The target is the DUF1579 domain-containing protein from Planctomycetota, and the binder is a 63-residue minibinder.

Target sequence: MLTRRLIALTAVLTLAAPLAGWAYYQQEKDKPSESPEQPSAAQMAEMMAKAAKFTQPSDHHKVLERFIGKWTHESRMFMGGQATPPEKGSAESKWMMDGRWMQSQTKGTMMGMPMQGFLVMGYDNFKMSYVGTFISSIDTAMLRFEGDLDPSGNVLILYGTLDEYLTGEHDKMVKYVWRFEGDDKIIFEIRDLPIGEKNTKVMEIVSTRVK

Starting binder sequence: MLSIDEVIDFMRKAAKSTDNPGILMQLHIYLSFMLSERPGLTEEDKKKITDFATELTEIGKSK

Predicted structure:
């Protein structure tokens, strides 16, 4: 039901369907006709207002503003209960597609190897969840994750997969957590989902805004 | 960027701290990847990496 109505509303909003409908109706001039399918201006406005809830950025998208700008960061990998020394990097995050998608380009090193990354994040007004993807220079995997903001409004918790390249474990479930500490600090963590009760940290990135 | 000594020190500690064979295999593959892809490796660096790969194998056998 919703998917078919979304498709119809999207067609009405994005292109010719509403304009063609209104243009045809406007050209019908002075017909006292029984054309009950023709929407009034008020009915069209109501349809467009309902559709805007799916198509326009919402207050949830405003949360992603907290990523926007230039950042320096320090990252650590965790393996076998050990942590690397911190490795430095940088990121720049920008809006795209009229405030619907946040993109972030990162550079740094991981366990002594150069690394580039590209993050895209948004909010799906239908699913009522944050969604995102990450790709990098270290492999051919695309990470996908989705989840929500915690009740405090300062912790973004997304769930997704992380491939275990070495074990052949495909689509291992993990937790991606961004903690906003004021406007100028973000603590990011990747944690295994527990089998049992222990979360194991895989990676931590502490980002500080440039300026 | 971490030096070769710093990376090997981390990997040695991780290998000694775990009984998980998956982690040990991850470390072997990281070493192979570093040997083939890390820019600026000297011949001394390459020897350290290959010597540590042998050490890592022995650590795994001792588990």
């Amino acid at each position: 039901m919703l998917t078919r109505r979304l498709i119809a509303l999207t067609a009405v909003l994005t292109l010719a369907a509403p304009l063609a409908g209104w243009a045809y109706y406007q050209q019908e001039k002075d017909k006292p006709s029984e054309s009950p399918e023709q929407p009034s201006a008020a009915q069209m406005a109501e349809m467009m207002a309902k559709a805007a809830k799916f198509t326009q950025p919402s207050d949830h998208h405003k949360v992603l503003e907290r990523f926007i700008g230039k950042w320096t960061h320090e990252s650590r990998m965790f393996m076998g209960g050990q942590a690397t020394p911190p490795e430095k990097g940088s990121a720049e995050s920008k809006w795209m597609m009229d405030g619907r998608w946040m993109q972030s380009q990162t550079k740094g090193t991981m366990m002594g190897m150069p690394m580039q990354g590209f993050l895209v994040m948004g909010y799906d007004n239908f699913k009522m969840s944050y969604v995102g993807t990450f790709i990098s220079s270290i492999d051919t995997a695309m990470l996908r994750f989705e989840g929500d903001l915690d009740p405090s409004g300062n912790v973004l918790i997304l769930y997704g997969t992380l491939d275990e390249y070495l074990t052949g474990e495909h689509d291992k479930m993990v937790k991606y957590v961004w903690r906003f500490e004021g406007d100028d600090k973000i603590i990011f963590e990747i944690r295994d989902l527990p089998i049992g009760e222990k979360n194991t940290k895989v990676m931590e990135i502490v980002s500080t805004r440039v300026k | 960027m971490l030096s070769i000594d710093e990376v090997i020190d981390f990997m040695r500690k991780a290998a000694k701290s775990t009984d998980n064979p998956g982690i040990l295999m991850q470390l072997h593959i990281y070493l192979s990847f570093m040997l083939s892809e890390r820019p600026g490796l000297t011949e001394e660096d390459k020897k350290k990496i290959t010597d540590f790969a042998t050490e890592l194998t022995e650590i795994g056998k001792s588990k």

Every structure and outcome below was computed, not measured: each effect was judged by comparing a structure prediction model's scores for the interface before and after the change.

In simulations of the complex with the target, the F10N + S17G + M25V variant bound less favorably than the starting design, which therefore remained the current lead. Phe10, on the binder's first helix, had lain against the target's Met79, Gln82, Ala83, Thr84 and Met111, while Ser17, further along that helix, hydrogen-bonded to the target's Gln82. Met25, on the second helix, had no steady partner. The model settled on no reliable placement for the variant, so its new contacts cannot be read. A plausible reason is that asparagine, small and polar, replaced a large aromatic ring in a largely nonpolar spot, though the three substitutions were not separated.

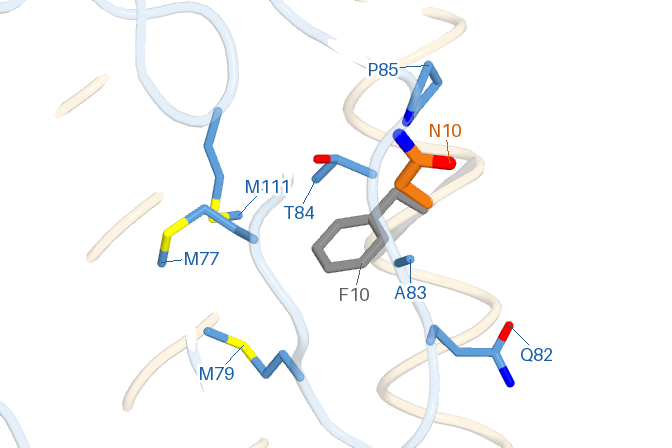
F10N laid onto the earlier design's pose, with the old side chain in gray, the new one in orange and the target's Met77, Met79, Gln82, Ala83, Thr84, Pro85 and Met111 in blue. Throughout, dashed lines are the polar contacts of just the one model drawn; the discussion ignores those that don't recur across predictions.

F10W + M25E + F33Q vs. the current lead: predicted to be stronger, and so the new lead. Trp10 kept all of Phe10's target contacts, and its side chain added a hydrogen bond to the backbone of the target's Gln82. On the second helix, Gln33 still touched the target's Met113, as Phe33 had, and gained a side-chain hydrogen bond to the backbone of Ile138. Glu25 only grazed the target's Leu166. The likely gain is that tryptophan and glutamine can both fill space and hydrogen-bond, which phenylalanine cannot do with its side chain; how much each substitution contributed is unknown.

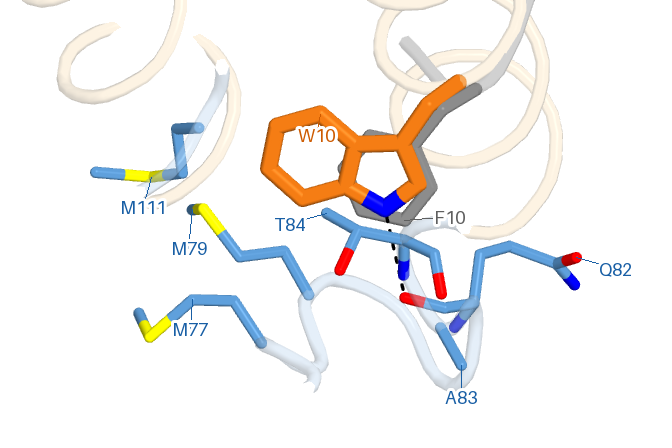
F10W beside the target's Met77, Met79, Gln82, Ala83, Thr84 and Met111.

The binder bearing V7I + I29L + M34I was predicted to stick to the target worse than the current lead, which was retained. Position 7, on the first helix, made only marginal contact with the target's Met111 and Gly112 before and after. On the second helix, Ile29 had touched the target's Tyr165 and Leu166, whereas Leu29 kept only Tyr165. Ile34 held the same contact with Met113 as Met34. The lost Leu166 contact is one possible cause, since leucine is the same size as isoleucine but branched differently, but the combination leaves this open.

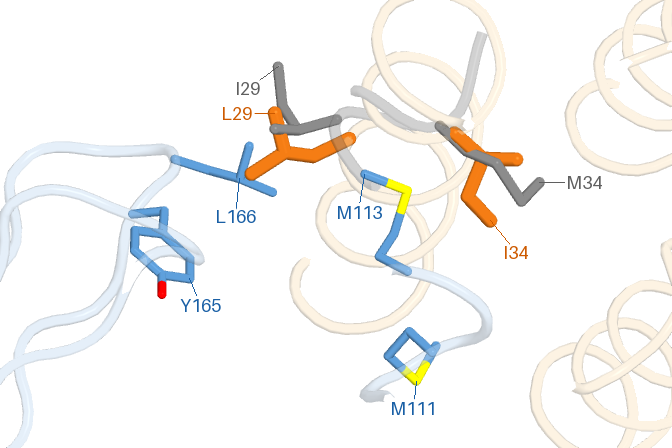
I29L and M34I near the target's Met111, Met113, Tyr165 and Leu166.

Predicted affinity for the M34I variant stayed about the same, and the current lead did not change. Residue 34, on the second helix, rested on the target's Met113 with either side chain. Both are nonpolar and of moderate size, which probably explains why the exchange cost nothing. It also suggests that M34I was not what weakened the preceding combination.

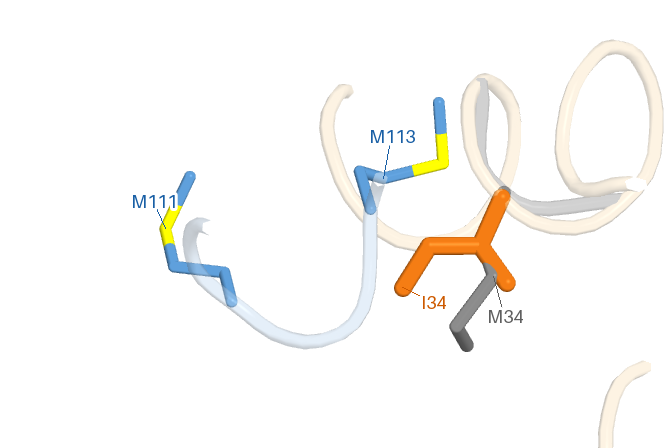
M34I facing the target's Met111 and Met113.

In simulations of the complex, the T57I variant bound about as favorably as the current lead, which stayed in place. Residue 57 lies on the third helix and had no steady target contact as threonine or as isoleucine. Being away from the interface, it would be expected to have little direct influence on binding.

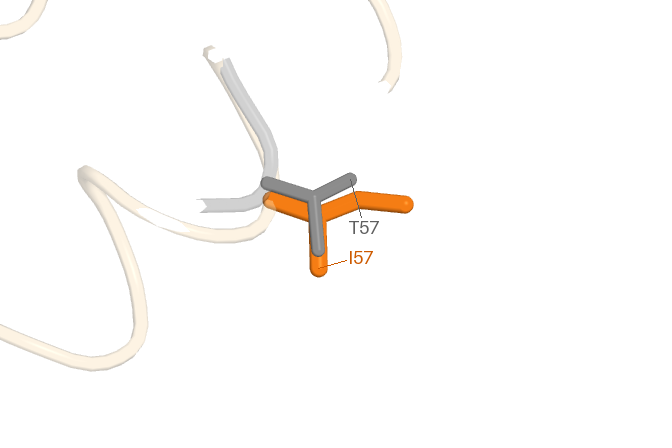
T57I on the binder's third helix, with no target residue close enough to be drawn.

M1L + R38Q + P39Q vs. the current lead: predicted to be far weaker, so the lead was kept. All three residues lie in loops at the binder's edge. Met1 had covered the target's Thr109, Gly112, Met113 and Pro114; Arg38's side chain had hydrogen-bonded to the backbone of Gly112; and Pro39 had sat against Pro114. The variant had no trustworthy modelled placement, so the replacement contacts are unknown. Glutamine is shorter than arginine and uncharged, which may have cost the bond to Gly112, but the blame cannot be divided among the three.

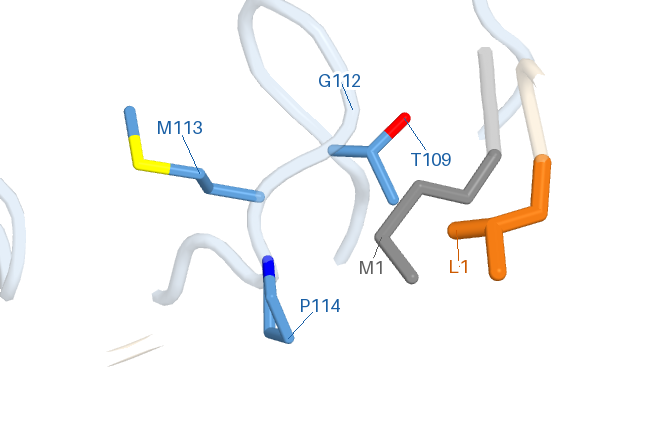
M1L near the target's Thr109, Gly112, Met113 and Pro114.

The binder bearing V7L + Q33E + P39S was predicted to stick to the target far worse than the current lead, which again stood. Val7 had made only slight contact with the target's Met111 and Gly112. Gln33 had touched Met113 and hydrogen-bonded through its side chain to the backbone of Ile138, and Pro39 had rested on Pro114. Once more the model could not place the binder with confidence. Q33E put a negative charge where a neutral side chain had been, a possible source of trouble, though P39S also replaced a nonpolar residue with a polar one.

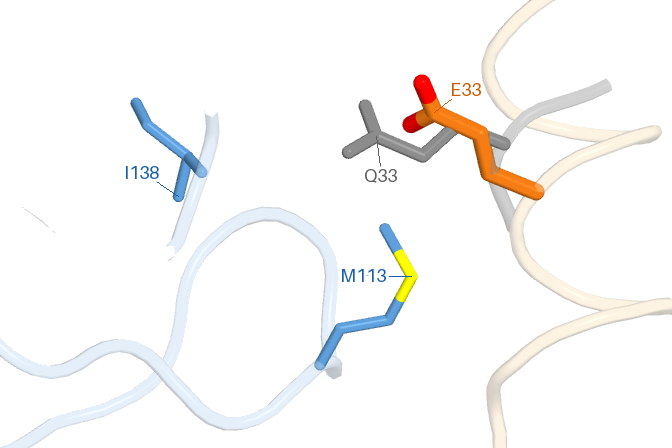
Q33E near the target's Met113 and Ile138.

Predicted affinity for the I23D + M34I + T57I variant went up, and it became the current lead. Asp23, on the second helix, still touched the target's Met79, as Ile23 had. Ser17 exchanged its hydrogen bond to the Gln82 side chain for one to the backbone of Gly80, while Ala14 lost contact with Gln82 and Tyr30 with Met79. M34I and T57I had each been neutral alone, so I23D is the likeliest source of the gain, unless the three act together. The contacts do not show why aspartate should be preferred here.

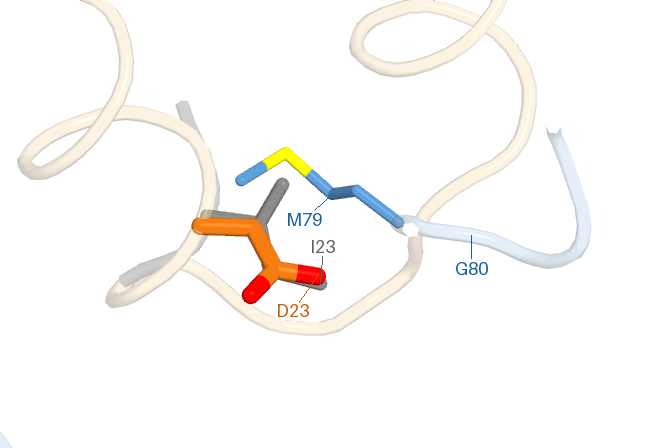
I23D near the target's Met79 and Gly80.

In simulations of the complex, the M1W + D23I + E37L variant bound less favorably than the current lead, which was not replaced. Yet contacts were added: Trp1 kept the target's Thr109, Gly112 and Pro114 and gained Met113, while Leu37, at the end of the second helix, kept Met113 and gained Ile138. Ile23 touched Met79 just as Asp23 had. More nonpolar contact evidently did not compensate. The result fits a preference for aspartate at position 23, but the other two substitutions could also be responsible.

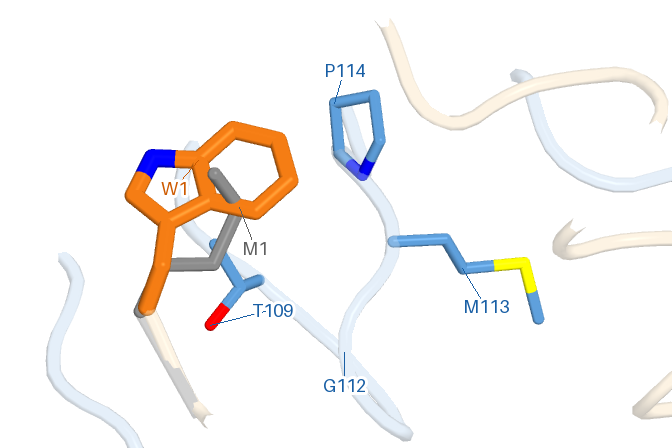
M1W near the target's Thr109, Gly112, Met113 and Pro114.

L2N + A14F + L27F vs. the current lead: predicted to be far weaker, leaving the lead as it was. In the N-terminal loop, Leu2 had lain on the target's Pro85 and Glu87; Asn2 merely brushed Pro86 and Glu87. Phe14 and Phe27, on the first and second helices, both still touched Met79, but the whole binder shifted, and Trp10 lost its contact with Gln82 and its hydrogen bond to that residue's backbone. Two bulky rings introduced near Met79 may have forced the shift, although the loss of Leu2 could have contributed.

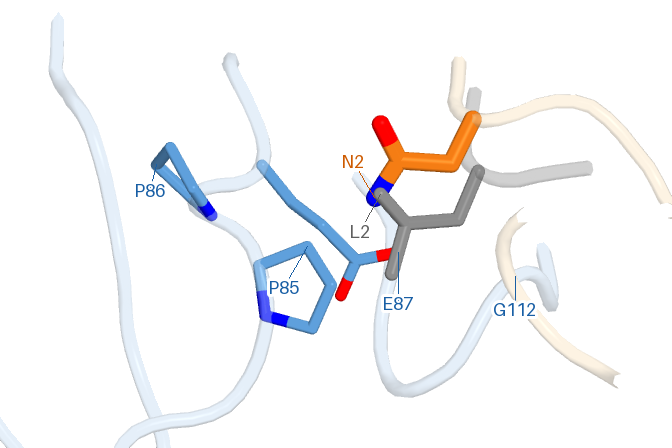
L2N near the target's Pro85, Pro86, Glu87 and Gly112.

The binder bearing K13M was predicted to stick to the target about as well as the current lead, which was left unchanged. Residue 13, on the first helix, lay against the target's Gln82 as lysine and as methionine. Ser17 switched its hydrogen bond from the backbone of Gly80 back to Gln82. Lysine's charge therefore appears unimportant here, as might be expected beside a neutral glutamine.

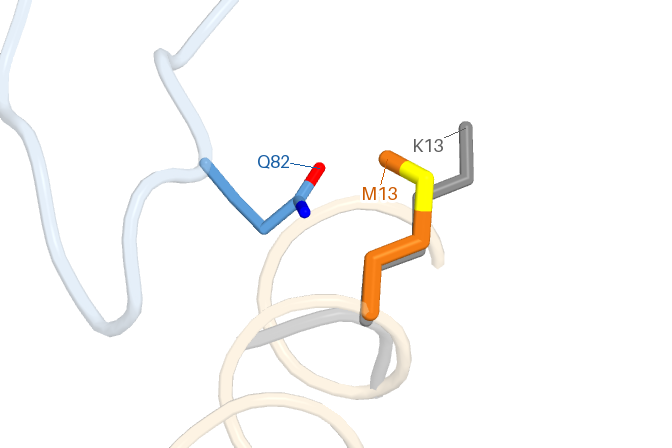
K13M beside the target's Gln82.

Predicted affinity for the V7I variant went up, and it became the current lead. Val7 had only skimmed the target's Met111 and Gly112, whereas Ile7, one carbon larger, settled firmly against Met111. Ile34 also came into contact with Met111, and Arg38's side-chain hydrogen bond moved from the backbone of Gly112 to that of Met111. Met1 gave up Thr109 and Pro114. The better filling around nonpolar Met111 probably outweighed those losses, and because this substitution was made alone, the gain is its own.

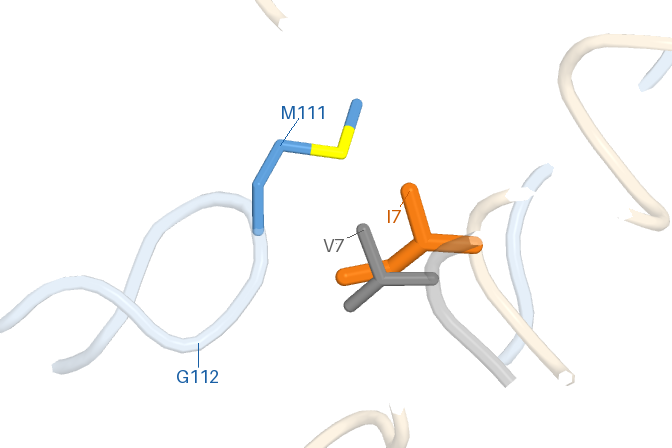
V7I near the target's Met111 and Gly112.

In simulations of the complex, the I34W variant bound far less favorably than the current lead, which held its place. Trp34 still touched the target's Met111 and Met113 and even hydrogen-bonded to the backbone of Met111. However, neighboring Gln33 lost both its contact with Met113 and its hydrogen bond to the backbone of Ile138, and Tyr30 lost Met111. Tryptophan is much larger than isoleucine and probably displaced these neighbors.

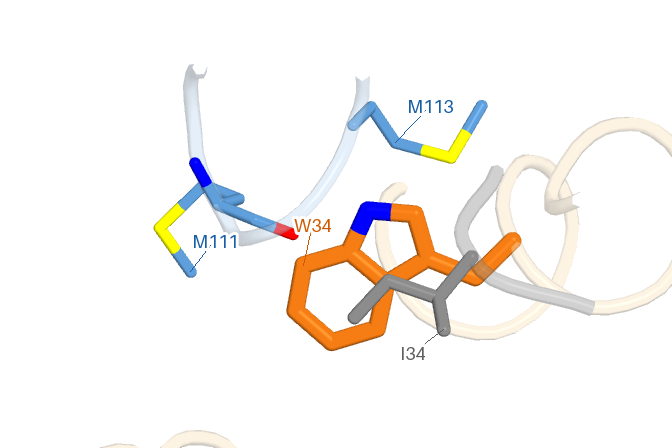
I34W near the target's Met111 and Met113.

W10V + L27Y + I29F vs. the current lead: predicted to be far weaker, so the lead carried on. Trp10 had spanned the target's Met77, Met79, Gln82, Ala83, Thr84 and Met111, with a hydrogen bond to the backbone of Gln82; Val10 reached only Thr84. Tyr27 kept Met79 and gained a hydrogen bond to the backbone of Gly80, and Phe29 kept Leu166 and gained Tyr165. Valine is too small to replace tryptophan's broad surface, the likeliest main loss, though the other substitutions were not tested apart.

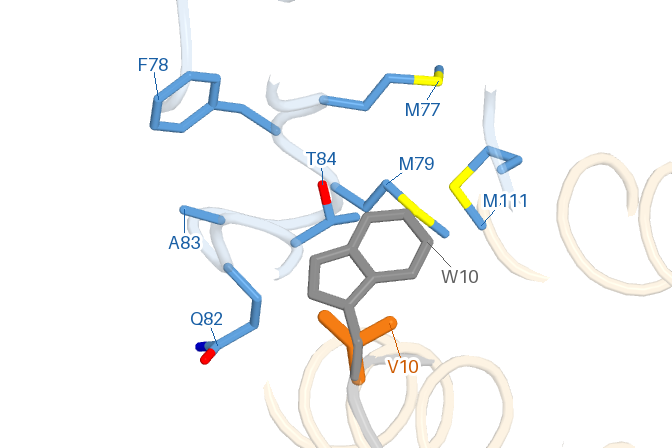
W10V near the target's Met77, Phe78, Met79, Gln82, Ala83, Thr84 and Met111.

The binder bearing E25Q was predicted to stick to the target about as well as the current lead, which was not displaced. Glu25, on the second helix, had scarcely met the target's Leu166, and Gln25 had no steady contact. With so little at stake, removing the charge would be expected to matter little.

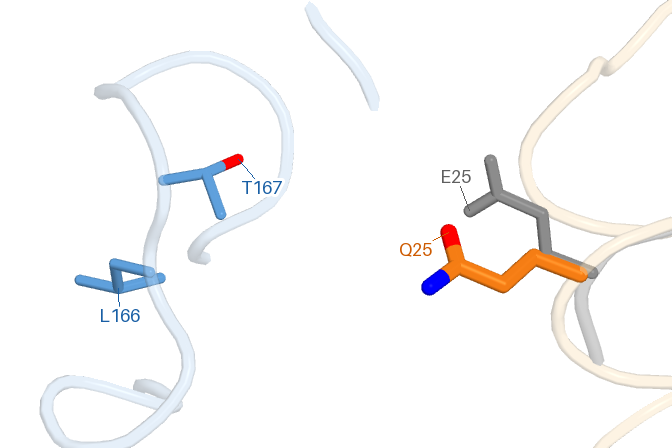
E25Q near the target's Leu166 and Thr167.

Predicted affinity for the L2K + E37T + R38M variant went down sharply, and the current lead was kept. Lys2 lost Leu2's contacts with the target's Pro85 and Glu87. Met38 kept Gly112 and gained Met113, but could not reproduce Arg38's side-chain hydrogen bond to the backbone of Met111. Thr37, like Glu37, made only light contact. Trp10 and Gln33 also lost their hydrogen bonds to the backbones of Gln82 and Ile138. Losing a nonpolar anchor at one edge and a polar one at the other may explain the drop, in unknown proportions.

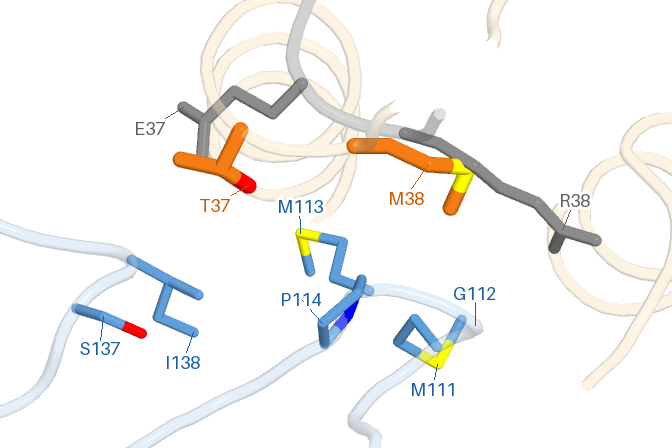
R38M and E37T near the target's Met111, Gly112, Met113, Pro114, Ser137 and Ile138.

The overall best design was therefore the lead established by V7I, which also carries F10W, I23D, M25E, F33Q, M34I and T57I. It was predicted to bind far better than the starting design, with a confidently modelled interface.

Final binder sequence: MLSIDEIIDWMRKAAKSTDNPGDLEQLHIYLSQILSERPGLTEEDKKKITDFATELIEIGKSK

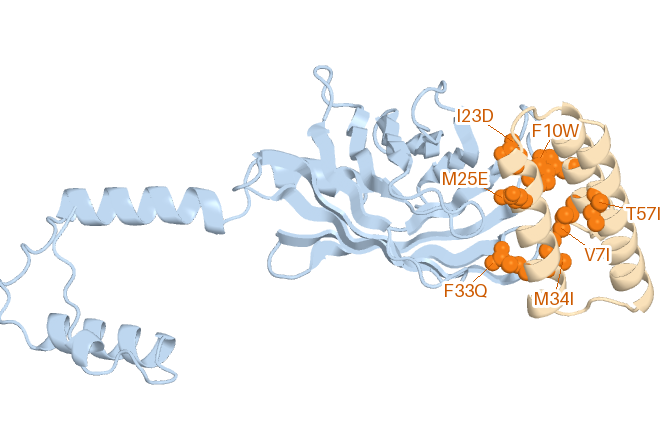
The whole final complex, with the target in pale blue, the binder in pale orange and the side chains that differ from the start as orange spheres.

What the predictions favor against this target is a nonpolar helical face set on its methionines, pinned by a few hydrogen bonds to its backbone. Position 10 appears central: it calls for a broad aromatic side chain, preferably tryptophan, over Met77, Met79 and Met111, and both asparagine and valine appeared there in weaker combinations. Position 7 favors isoleucine against Met111. Position 34 accepts methionine or isoleucine, but not tryptophan, which was harmful by itself.

Polar groups earn their place where they meet the backbone. Glutamine at 33 can reach Ile138, and arginine at 38 can reach Gly112 or Met111; their replacements appeared only in much weaker combinations, so the cost of each remains uncertain. The same caution applies to keeping Leu2 beside Pro85 and Glu87, and Pro39 beside Pro114. Aspartate at 23 seems favorable, for reasons the contacts leave unclear. Positions 13, 25 and 57 tolerated the single changes tried, which leaves them freer for other design needs.

The chief things to avoid are small or polar residues in place of the aromatic at 10, and added bulk where the helices already fit closely. A new contact or hydrogen bond is no guarantee of improvement if neighboring residues lose theirs.